The binder, a nanobody, covers a mixed surface of helix, strand and loop on a DksA C4-type domain-containing protein from Methylophaga. Leucine, valine and aromatic side chains make much of this surface hydrophobic, while glutamines, charged residues and exposed backbone offer partners for hydrogen bonds.

Target sequence: MRSDLSDRILKRCPTIFRGAKDERHKNIMSYGFECGSGWFEMLLLLSESIEKIASTMKAEGVDDDKLPLVCQVKEKLGGLRYYIEHGNYEINAMIEEAQQKSFGICDVCGAAGQLRVIEGIYMTRCHEHTRSRAW

Starting nanobody: EVQLVESGGGLVQPGGSLRLSCAASGYTSSILASGWYRQAPGKGREFVAAILSDGGTEYADSVKGRFTISRDNSKNTVYLQMNSLRAEDTAVYYCAALVLLNRPDLYWGQGTQVTVSS

Backbone model:
Amino acid sequence: MRSDLSDRILKRCPTIFRGAKDERHKNIMSYGFECGSGWFEMLLLLSESIEKIASTMKAEGVDDDKLPLVCQVKEKLGGLRYYIEHGNYEINAMIEEAQQKSFGICDVCGAAGQLRVIEGIYMTRCHEHTRSRAW
Amino acid sequence: EVQLVESGGGLVQPGGSLRLSCAASGYTSSILASGWYRQAPGKGREFVAAILSDGGTEYADSVKGRFTISRDNSKNTVYLQMNSLRAEDTAVYYCAALVLLNRPDLYWGQGTQVTVSS
């Protein structure tokens, strides 16, 4: 994902992405979003929804080290993979829904897309981006 | 969980034909795509063919025009019709399925040997 788009998500969702920048809690999110920029809007909406839940948990007295923590976000086999620690039923349901929806969203441009296989490589692309580079 | 069982491998002369079958069981409604890969001795596993849930197909350049992938949804079975077989087609053929349960993952069969020799 383009670094400017990644930074916008990290800035909007500082609680759940605290592992991206905090040297003491640094995780794989320090490498950014390992997917195409076409999933920016979906990932922003998903991440903001989880951030809101994390903020509520913090206001209810949950310790910072037990708040939801995103460990990695990537594309694999044409679909979204969104790994989180300290999730709950609601958070996990939102992630599962987004992972299913990702198979309908071109990972290059964000338009309606479909799962394709090109030379044995699975990807989700619109018609115009079947030959475009991965991120 | 998804289980895949290949069948139909064997010994065939150059120019001959074989039909491979891949029967799927378990959470088969979660299969997004099915395909065939092959591995010759001393080589990496290579893509042969795939069929997507919408019926779209893709082939490796080395098998285009000779191999046909198809699916019978009533039997949860994917087929690879191999015609005009050549010595270079000798390999273990693996069925693979892209399955979405909690996350997308590939499931593999045990493989079936195809040997093309004069």
């Amino acid at each position: 994902m383009r670094s400017d788009l990644s930074d916008r998500i990290l800035k909007r969702c500082p609680t759940i992405f605290r592992g991206a920048k905090d040297e003491r809690h640094k995780n794989i999110m320090s490498y950014g979003f390992e997917c195409g920029s076409g999933w920016f809007e979906m990932l922003l909406l998903l991440s903001e929804s989880i951030e809101k839940i994390a903020s509520t948990m913090k206001a209810e007295g949950v310790d910072d080290d037990k708040l939801p923590l995103v460990c990695q976000v990537k594309e694999k086999l044409g679909g979204l993979r969104y790994y989180i620690e300290h999730g709950n039923y609601e958070i996990n349901a939102m992630i599962e829904e987004a992972q299913q929806k990702s198979f309908g969203i071109c990972d290059v441009c964000g338009a309606a897309g479909q799962l394709r296989v090109i030379e044995g490589i699975y990807m989700t692309r619109c018609h115009e981006h079947t030959r475009s580079r991965a991120w | 969980e998804v289980q895949l069982v290949e069948s139909g491998g064997g010994l065939v002369q150059p120019g001959g034909s074989l039909r491979l079958s891949c029967a799927a069981s378990g959470y088969t409604s979660s299969i997004l795509a099915s395909g065939w890969y092959r591995q010759a001795p001393g080589k990496g596993r290579e893509f042969v063919a795939a069929i997507l849930s919408d019926g779209g197909t893709e082939y490796a350049d080395s098998v285009k025009g000779r191999f046909t992938i198809s699916r019978d949804n009533s039997k949860n079975t994917v087929y690879l019709q191999m015609n005009s077989l050549r010595a270079e087609d000798t390999a273990v053929y693996y069925c693979a399925a892209l399955v979405l349960l909690n996350r997308p993952d590939l499931y593999w069969g045990q493989g079936t040997q195809v040997t093309v020799s004069s």

Numbering runs sequentially along each chain and follows no antibody scheme. All structures and binding changes described here are predictions of a computational model, not observations. Each candidate is built on the running best, initially the starting nanobody.

## Glutamine at 103

The first candidate changes R to Q at position 103, in CDR3, and is about level with the start by the score. The arginine rests against target Y83. Glutamine hydrogen-bonds to that tyrosine and lies against target R81, apparently an even trade. The change is not kept.

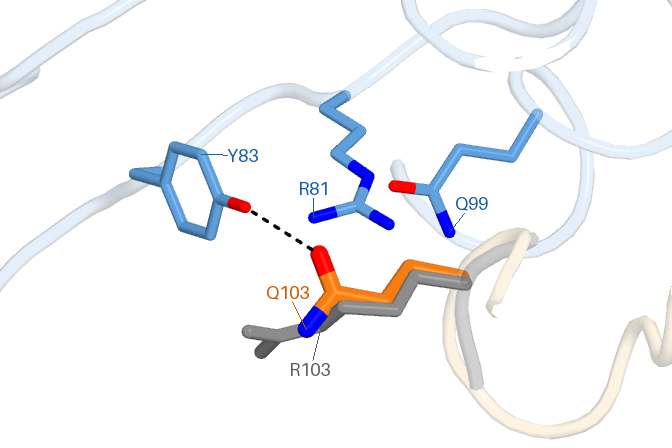
R to Q at position 103, with the old side chain in gray, the new one in orange and target R81, Y83 and Q99 in blue. Throughout, dashed lines are the polar contacts of just the one model drawn; the text counts only contacts that most of the models share.

## Aspartate at 58

Changing E to D at position 58, in CDR2, gives a superior design by the score. Glutamate touches only target V117. Aspartate keeps that contact, adds target I118 and hydrogen-bonds to the backbone of the target loop at E119 and G120. Nearby, binder L52 gains target Y122, while binder F47 loses target V117. Both acids carry the same charge, so the likely advantage is geometric: one methylene fewer places the carboxylate where the loop can donate hydrogen bonds. This candidate becomes the running best.

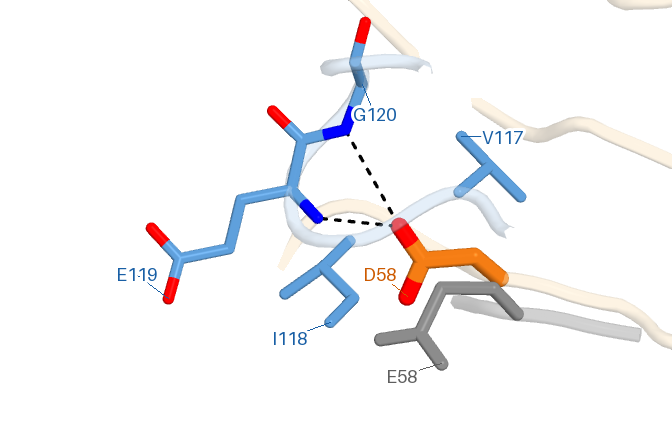
E to D at position 58, beside target V117, I118, E119 and G120.

## Phenylalanine at 100, glycine at 102, glutamate at 103

Three CDR3 changes come together: L to F at position 100, N to G at 102 and R to E at 103. By the score, the result is inferior. Phenylalanine retains leucine's contacts with Q100 and F103 on the target helix and adds target Q99. Glycine preserves a backbone hydrogen bond to target Q99 but gives up target E96, and glutamate touches target R81 in place of Y83. The loss cannot be assigned to any one change, and all are dropped.

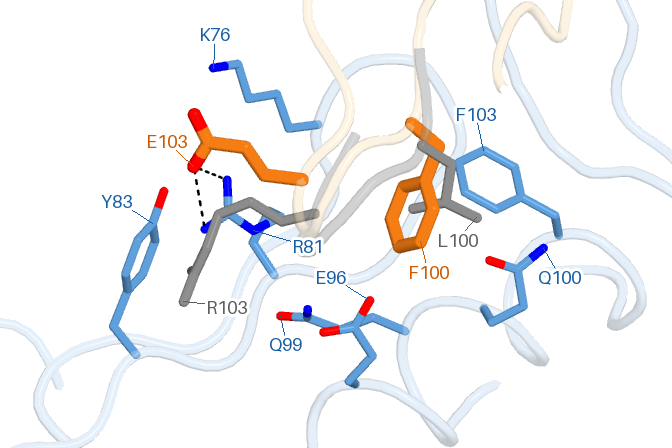
L to F at position 100 and R to E at 103, with target R81, Y83, E96, Q99, Q100 and F103.

## Glutamine at 32

With L to Q at position 32, in CDR1, the design is far inferior by the score. Leucine nestles against target F103 and L115, whereas glutamine only grazes the latter. Binder R103 also loses target Y83. A polar amide is probably a poor partner for this hydrophobic pair, and leucine stays.

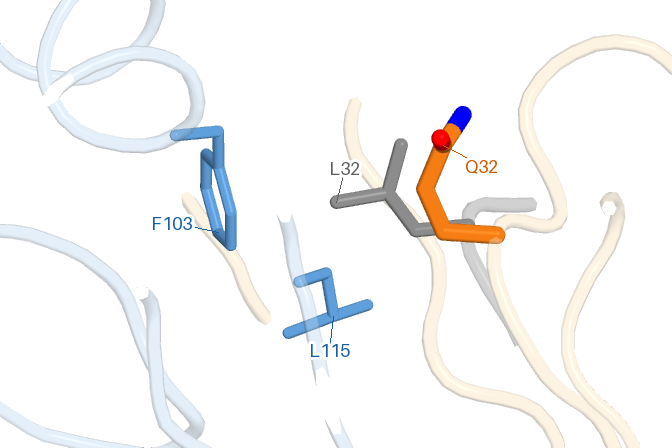
L to Q at position 32, near target F103 and L115.

## Phenylalanine at 100, valine at 101, glutamate at 103

This candidate combines L to F at position 100, L to V at 101 and R to E at 103, and the score rates it inferior. Phenylalanine again adds target Q99. The leucine at 101 only brushes target Q100, and valine finds no lasting contact. Glutamate lies against target R81 and hydrogen-bonds to target Y83. Both triple candidates so far share the changes at 100 and 103, which casts suspicion on that pair without separating them. The running best stands.

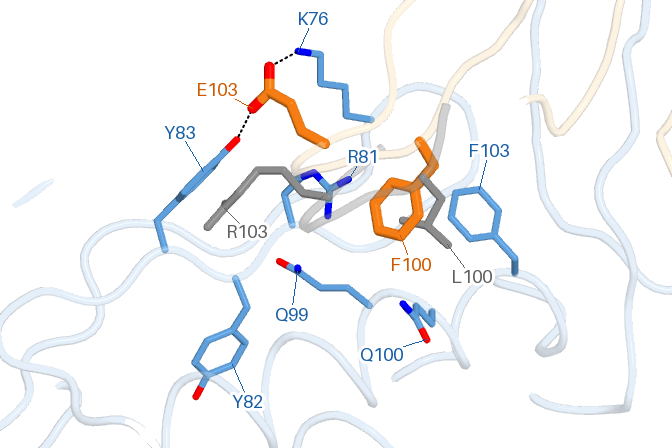
L to F at position 100 and R to E at 103, among target R81, Y83, Q99, Q100 and F103.

## Glycine at 52

L to G at position 52, in CDR2, proves far inferior by the score. Leucine spans L115, R116, V117 and Y122 on the target's strands. With glycine, the model cannot place the nanobody reliably. Removing the side chain presumably empties an important hydrophobic site and may also loosen the loop, so leucine is retained.

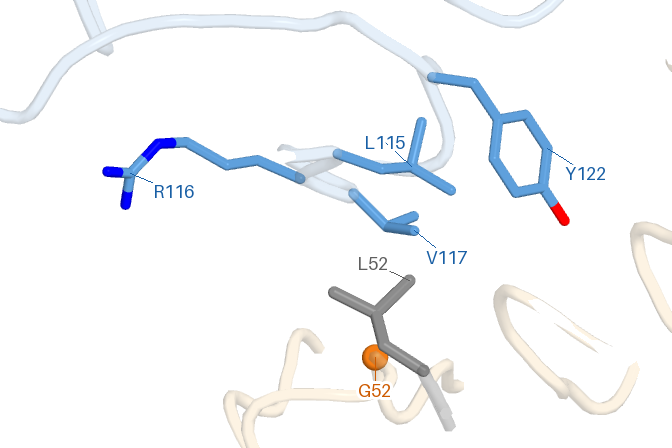
L to G at position 52, with target L115, R116, V117 and Y122.

## Methionine at 33

The next change, A to M at position 33 in CDR1, is far inferior by the score and is discarded. Alanine's methyl group sits against target Y122, but the methionine design has no dependable bound arrangement. There are thus no new contacts to inspect, although a lack of room for the longer side chain is a plausible cause.

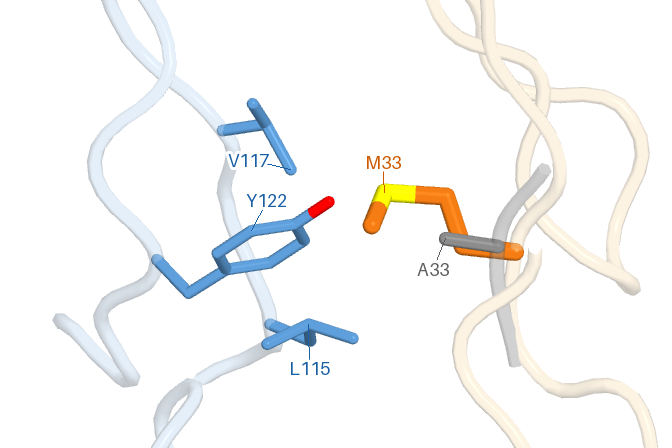
A to M at position 33, with target L115, V117 and Y122.

## Arginine at 102

N to R at position 102 leaves the design essentially tied by the score. Asparagine's contact with target E96 disappears, and arginine makes no salt bridge to that acid. The hydrogen bond to target Q99 survives, and since it uses the binder's backbone, it may explain the tolerance. Asparagine remains.

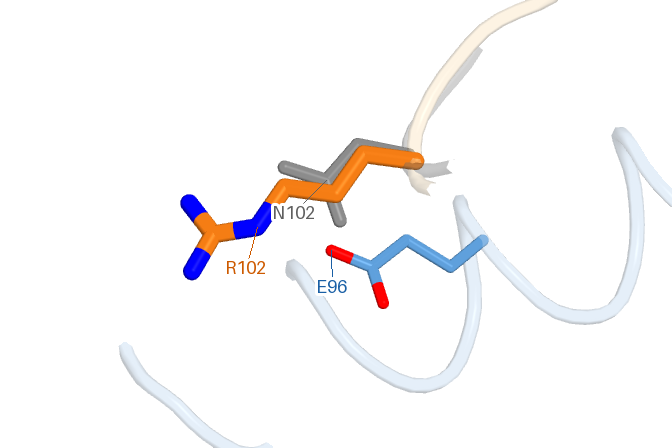
N to R at position 102, near target E96.

## Leucine at 104

A candidate with P to L at position 104, in CDR3, is inferior by the score. Proline fits against target G79, R81 and F103, with a backbone hydrogen bond to that arginine. Leucine keeps the bond and target F103 but exchanges the other packing for target L77. Its neighbors suffer too: binder L98 loses target L115, binder L100 loses target Q100, and binder N102 loses its bond to target Q99. The added bulk seems to displace the loop, and the change is set aside.

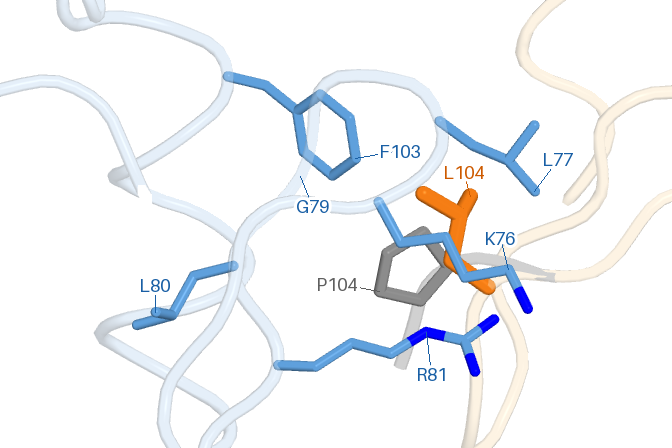
P to L at position 104, among target L77, G79, R81 and F103.

## Lysine at 58

D to K at position 58 makes the design far inferior by the score. Lysine touches only target V117, forfeiting target I118 and the hydrogen bonds to the loop. Binder F47 shifts from target E119 to V117, while binder L32 and A50 lose target L115 and V117, respectively. Long and positively charged, lysine cannot accept hydrogen bonds from backbone amides, which supports the idea that this site suits a short acid. Aspartate stays.

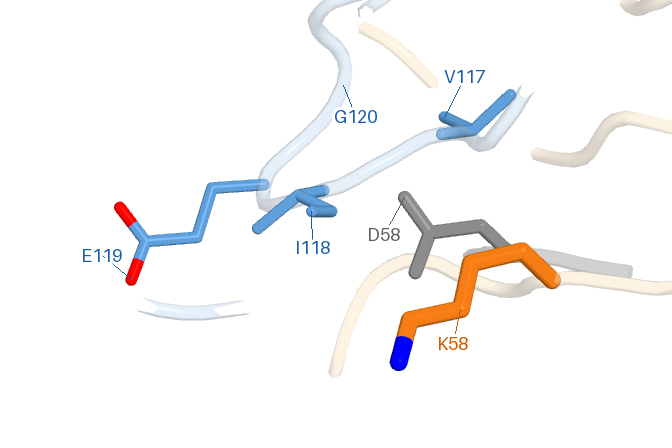
D to K at position 58, beside target V117, I118, E119 and G120.

## Valine at 98, alanine at 104, isoleucine at 106

Here CDR3 receives L to V at position 98, P to A at 104 and L to I at 106. The combination is superior by the score. Valine holds target L77 and Y122 but releases target L115. Alanine keeps the backbone bond to target R81 and the contact with target F103, shedding proline's other packing. Isoleucine only skims target L77, on which leucine rested.

The gains appear elsewhere: the backbone of binder L101 now hydrogen-bonds to target Q100, and binder R103 reaches target R81. Trimming side chains may let the loop settle better, though no single change can be credited. All three enter the running best.

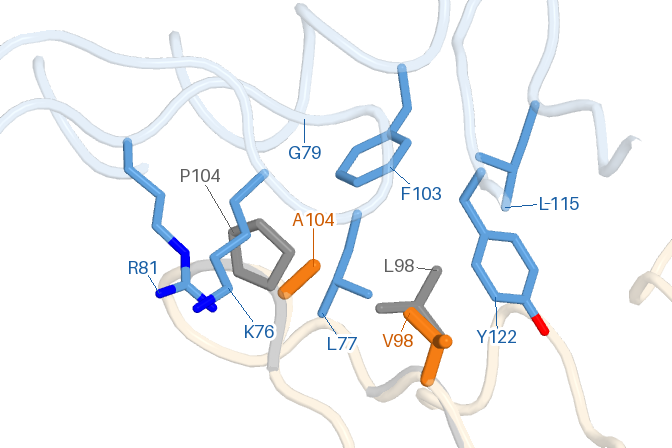
P to A at position 104 and L to V at 98, with target L77, G79, R81, F103, L115 and Y122.

## Alanine at 32

For L to A at position 32, the outcome is far inferior by the score. Alanine loses target F103 and scarcely reaches target L115, and renewed contact between binder I106 and target L77 does not compensate. Together with the glutamine result, this suggests that the site needs both hydrophobicity and reach. Leucine is kept.

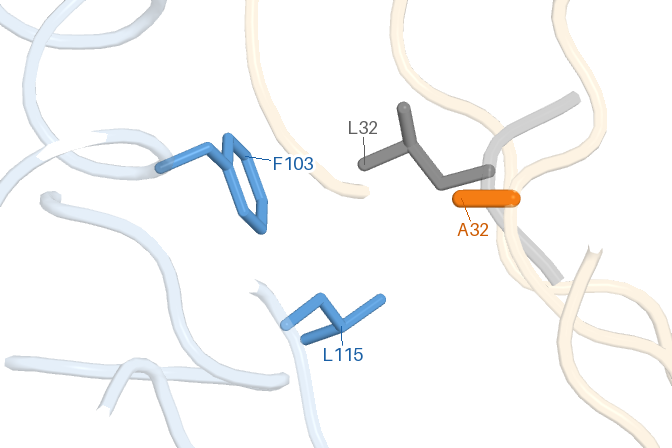
L to A at position 32, near target F103 and L115.

## Tyrosine at 100

Changing L to Y at position 100 yields an inferior candidate by the score. Tyrosine keeps target Q100 and F103, adds target Q99 and hydrogen-bonds to the target backbone at E96 and Q100. However, binder L101 loses its backbone bond to target Q100, and binder R103 loses target Y83. The ring may win its contacts at the expense of the surrounding loop's fit. It is not carried forward.

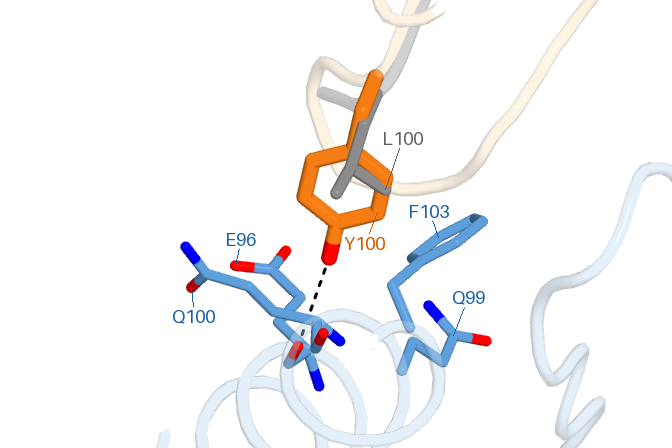
L to Y at position 100, with target E96, Q99, Q100 and F103.

## Lysine at 52, tyrosine at 102, isoleucine at 104

This candidate carries L to K at position 52, N to Y at 102 and A to I at 104. Far inferior by the score, it is discarded. The original residues meet the target's strands and helix, but the modelled placement of the new design is too uncertain to read. Earlier results make a charge at 52 and bulk at 104 reasonable suspects, though neither is isolated here.

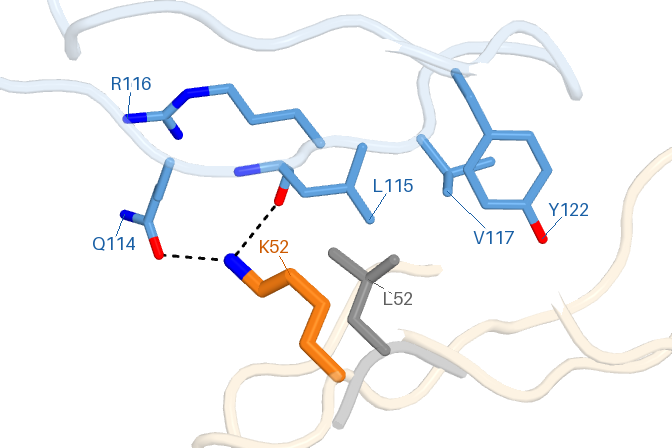
L to K at position 52, with target Q114, L115, R116, V117 and Y122.

## Valine at 100

L to V at position 100 is far inferior by the score. Valine still meets target F103 but no longer touches target Q100. Shorter and branched nearer the backbone, it probably covers the helix less well, although the contacts alone hardly explain so large a drop. Leucine stays.

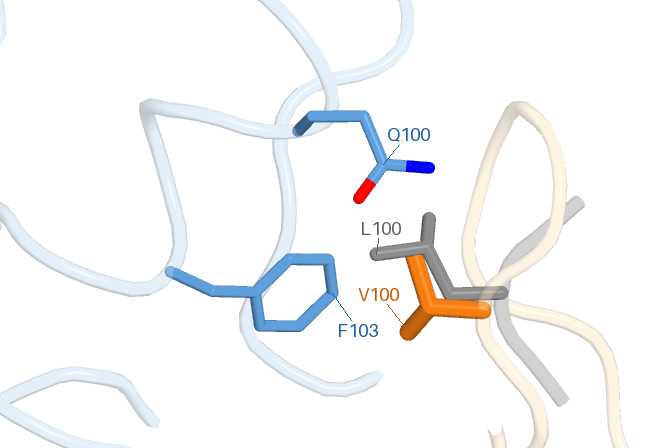
L to V at position 100, beside target Q100 and F103.

## Tyrosine at 103

With R to Y at position 103, the candidate is superior by the score. Tyrosine maintains arginine's contacts with R81 and Y83 on the target strand and extends to Q99 on the target helix. Its ring offers a broad packing surface without placing a positive charge beside target R81. Since neutral glutamine made little difference in the starting design, packing seems a likelier explanation than charge removal alone. The change is kept.

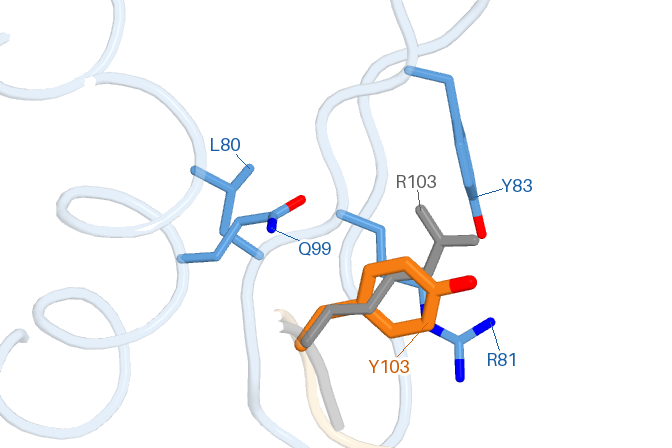
R to Y at position 103, with target L80, R81, Y83 and Q99.

## The resulting design

The tyrosine 103 candidate is the best overall and is far superior to the start by the score. It carries E to D at position 58, L to V at 98, R to Y at 103, P to A at 104 and L to I at 106, and its interface is modelled with confidence.

Final nanobody: EVQLVESGGGLVQPGGSLRLSCAASGYTSSILASGWYRQAPGKGREFVAAILSDGGTDYADSVKGRFTISRDNSKNTVYLQMNSLRAEDTAVYYCAAVVLLNYADIYWGQGTQVTVSS

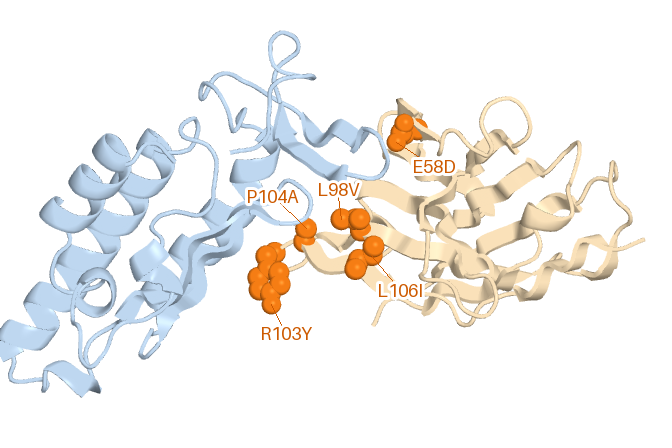
The final complex, with the target in pale blue, the binder in pale orange and the side chains that differ from the start as orange spheres.

In CDR1 and CDR2, the predictions favor closely fitted hydrophobic residues: leucine at 32 against target F103 and L115, a small alanine at 33 against target Y122, and leucine at 52 across the target's strands. Beside them, a short acid at 58 engages the backbone of target E119 and G120.

In CDR3, they favor leucine at 100 on the target helix and tyrosine at 103 bridging helix and strand, with binder V98, A104 and I106 supported as a set. Backbone hydrogen bonds from binder positions 101, 102 and 104 fasten this loop in the model, alongside a salt bridge from binder D105 to target R81.

For predicted binding, the things to avoid are a polar or tiny residue at 32, a long one at 33, loss of the side chain at 52, a long positive one at 58, a shorter or aromatic replacement at 100, and extra bulk at 104. On this surface, the fit of the whole loop appears to matter more than the contacts any one side chain adds.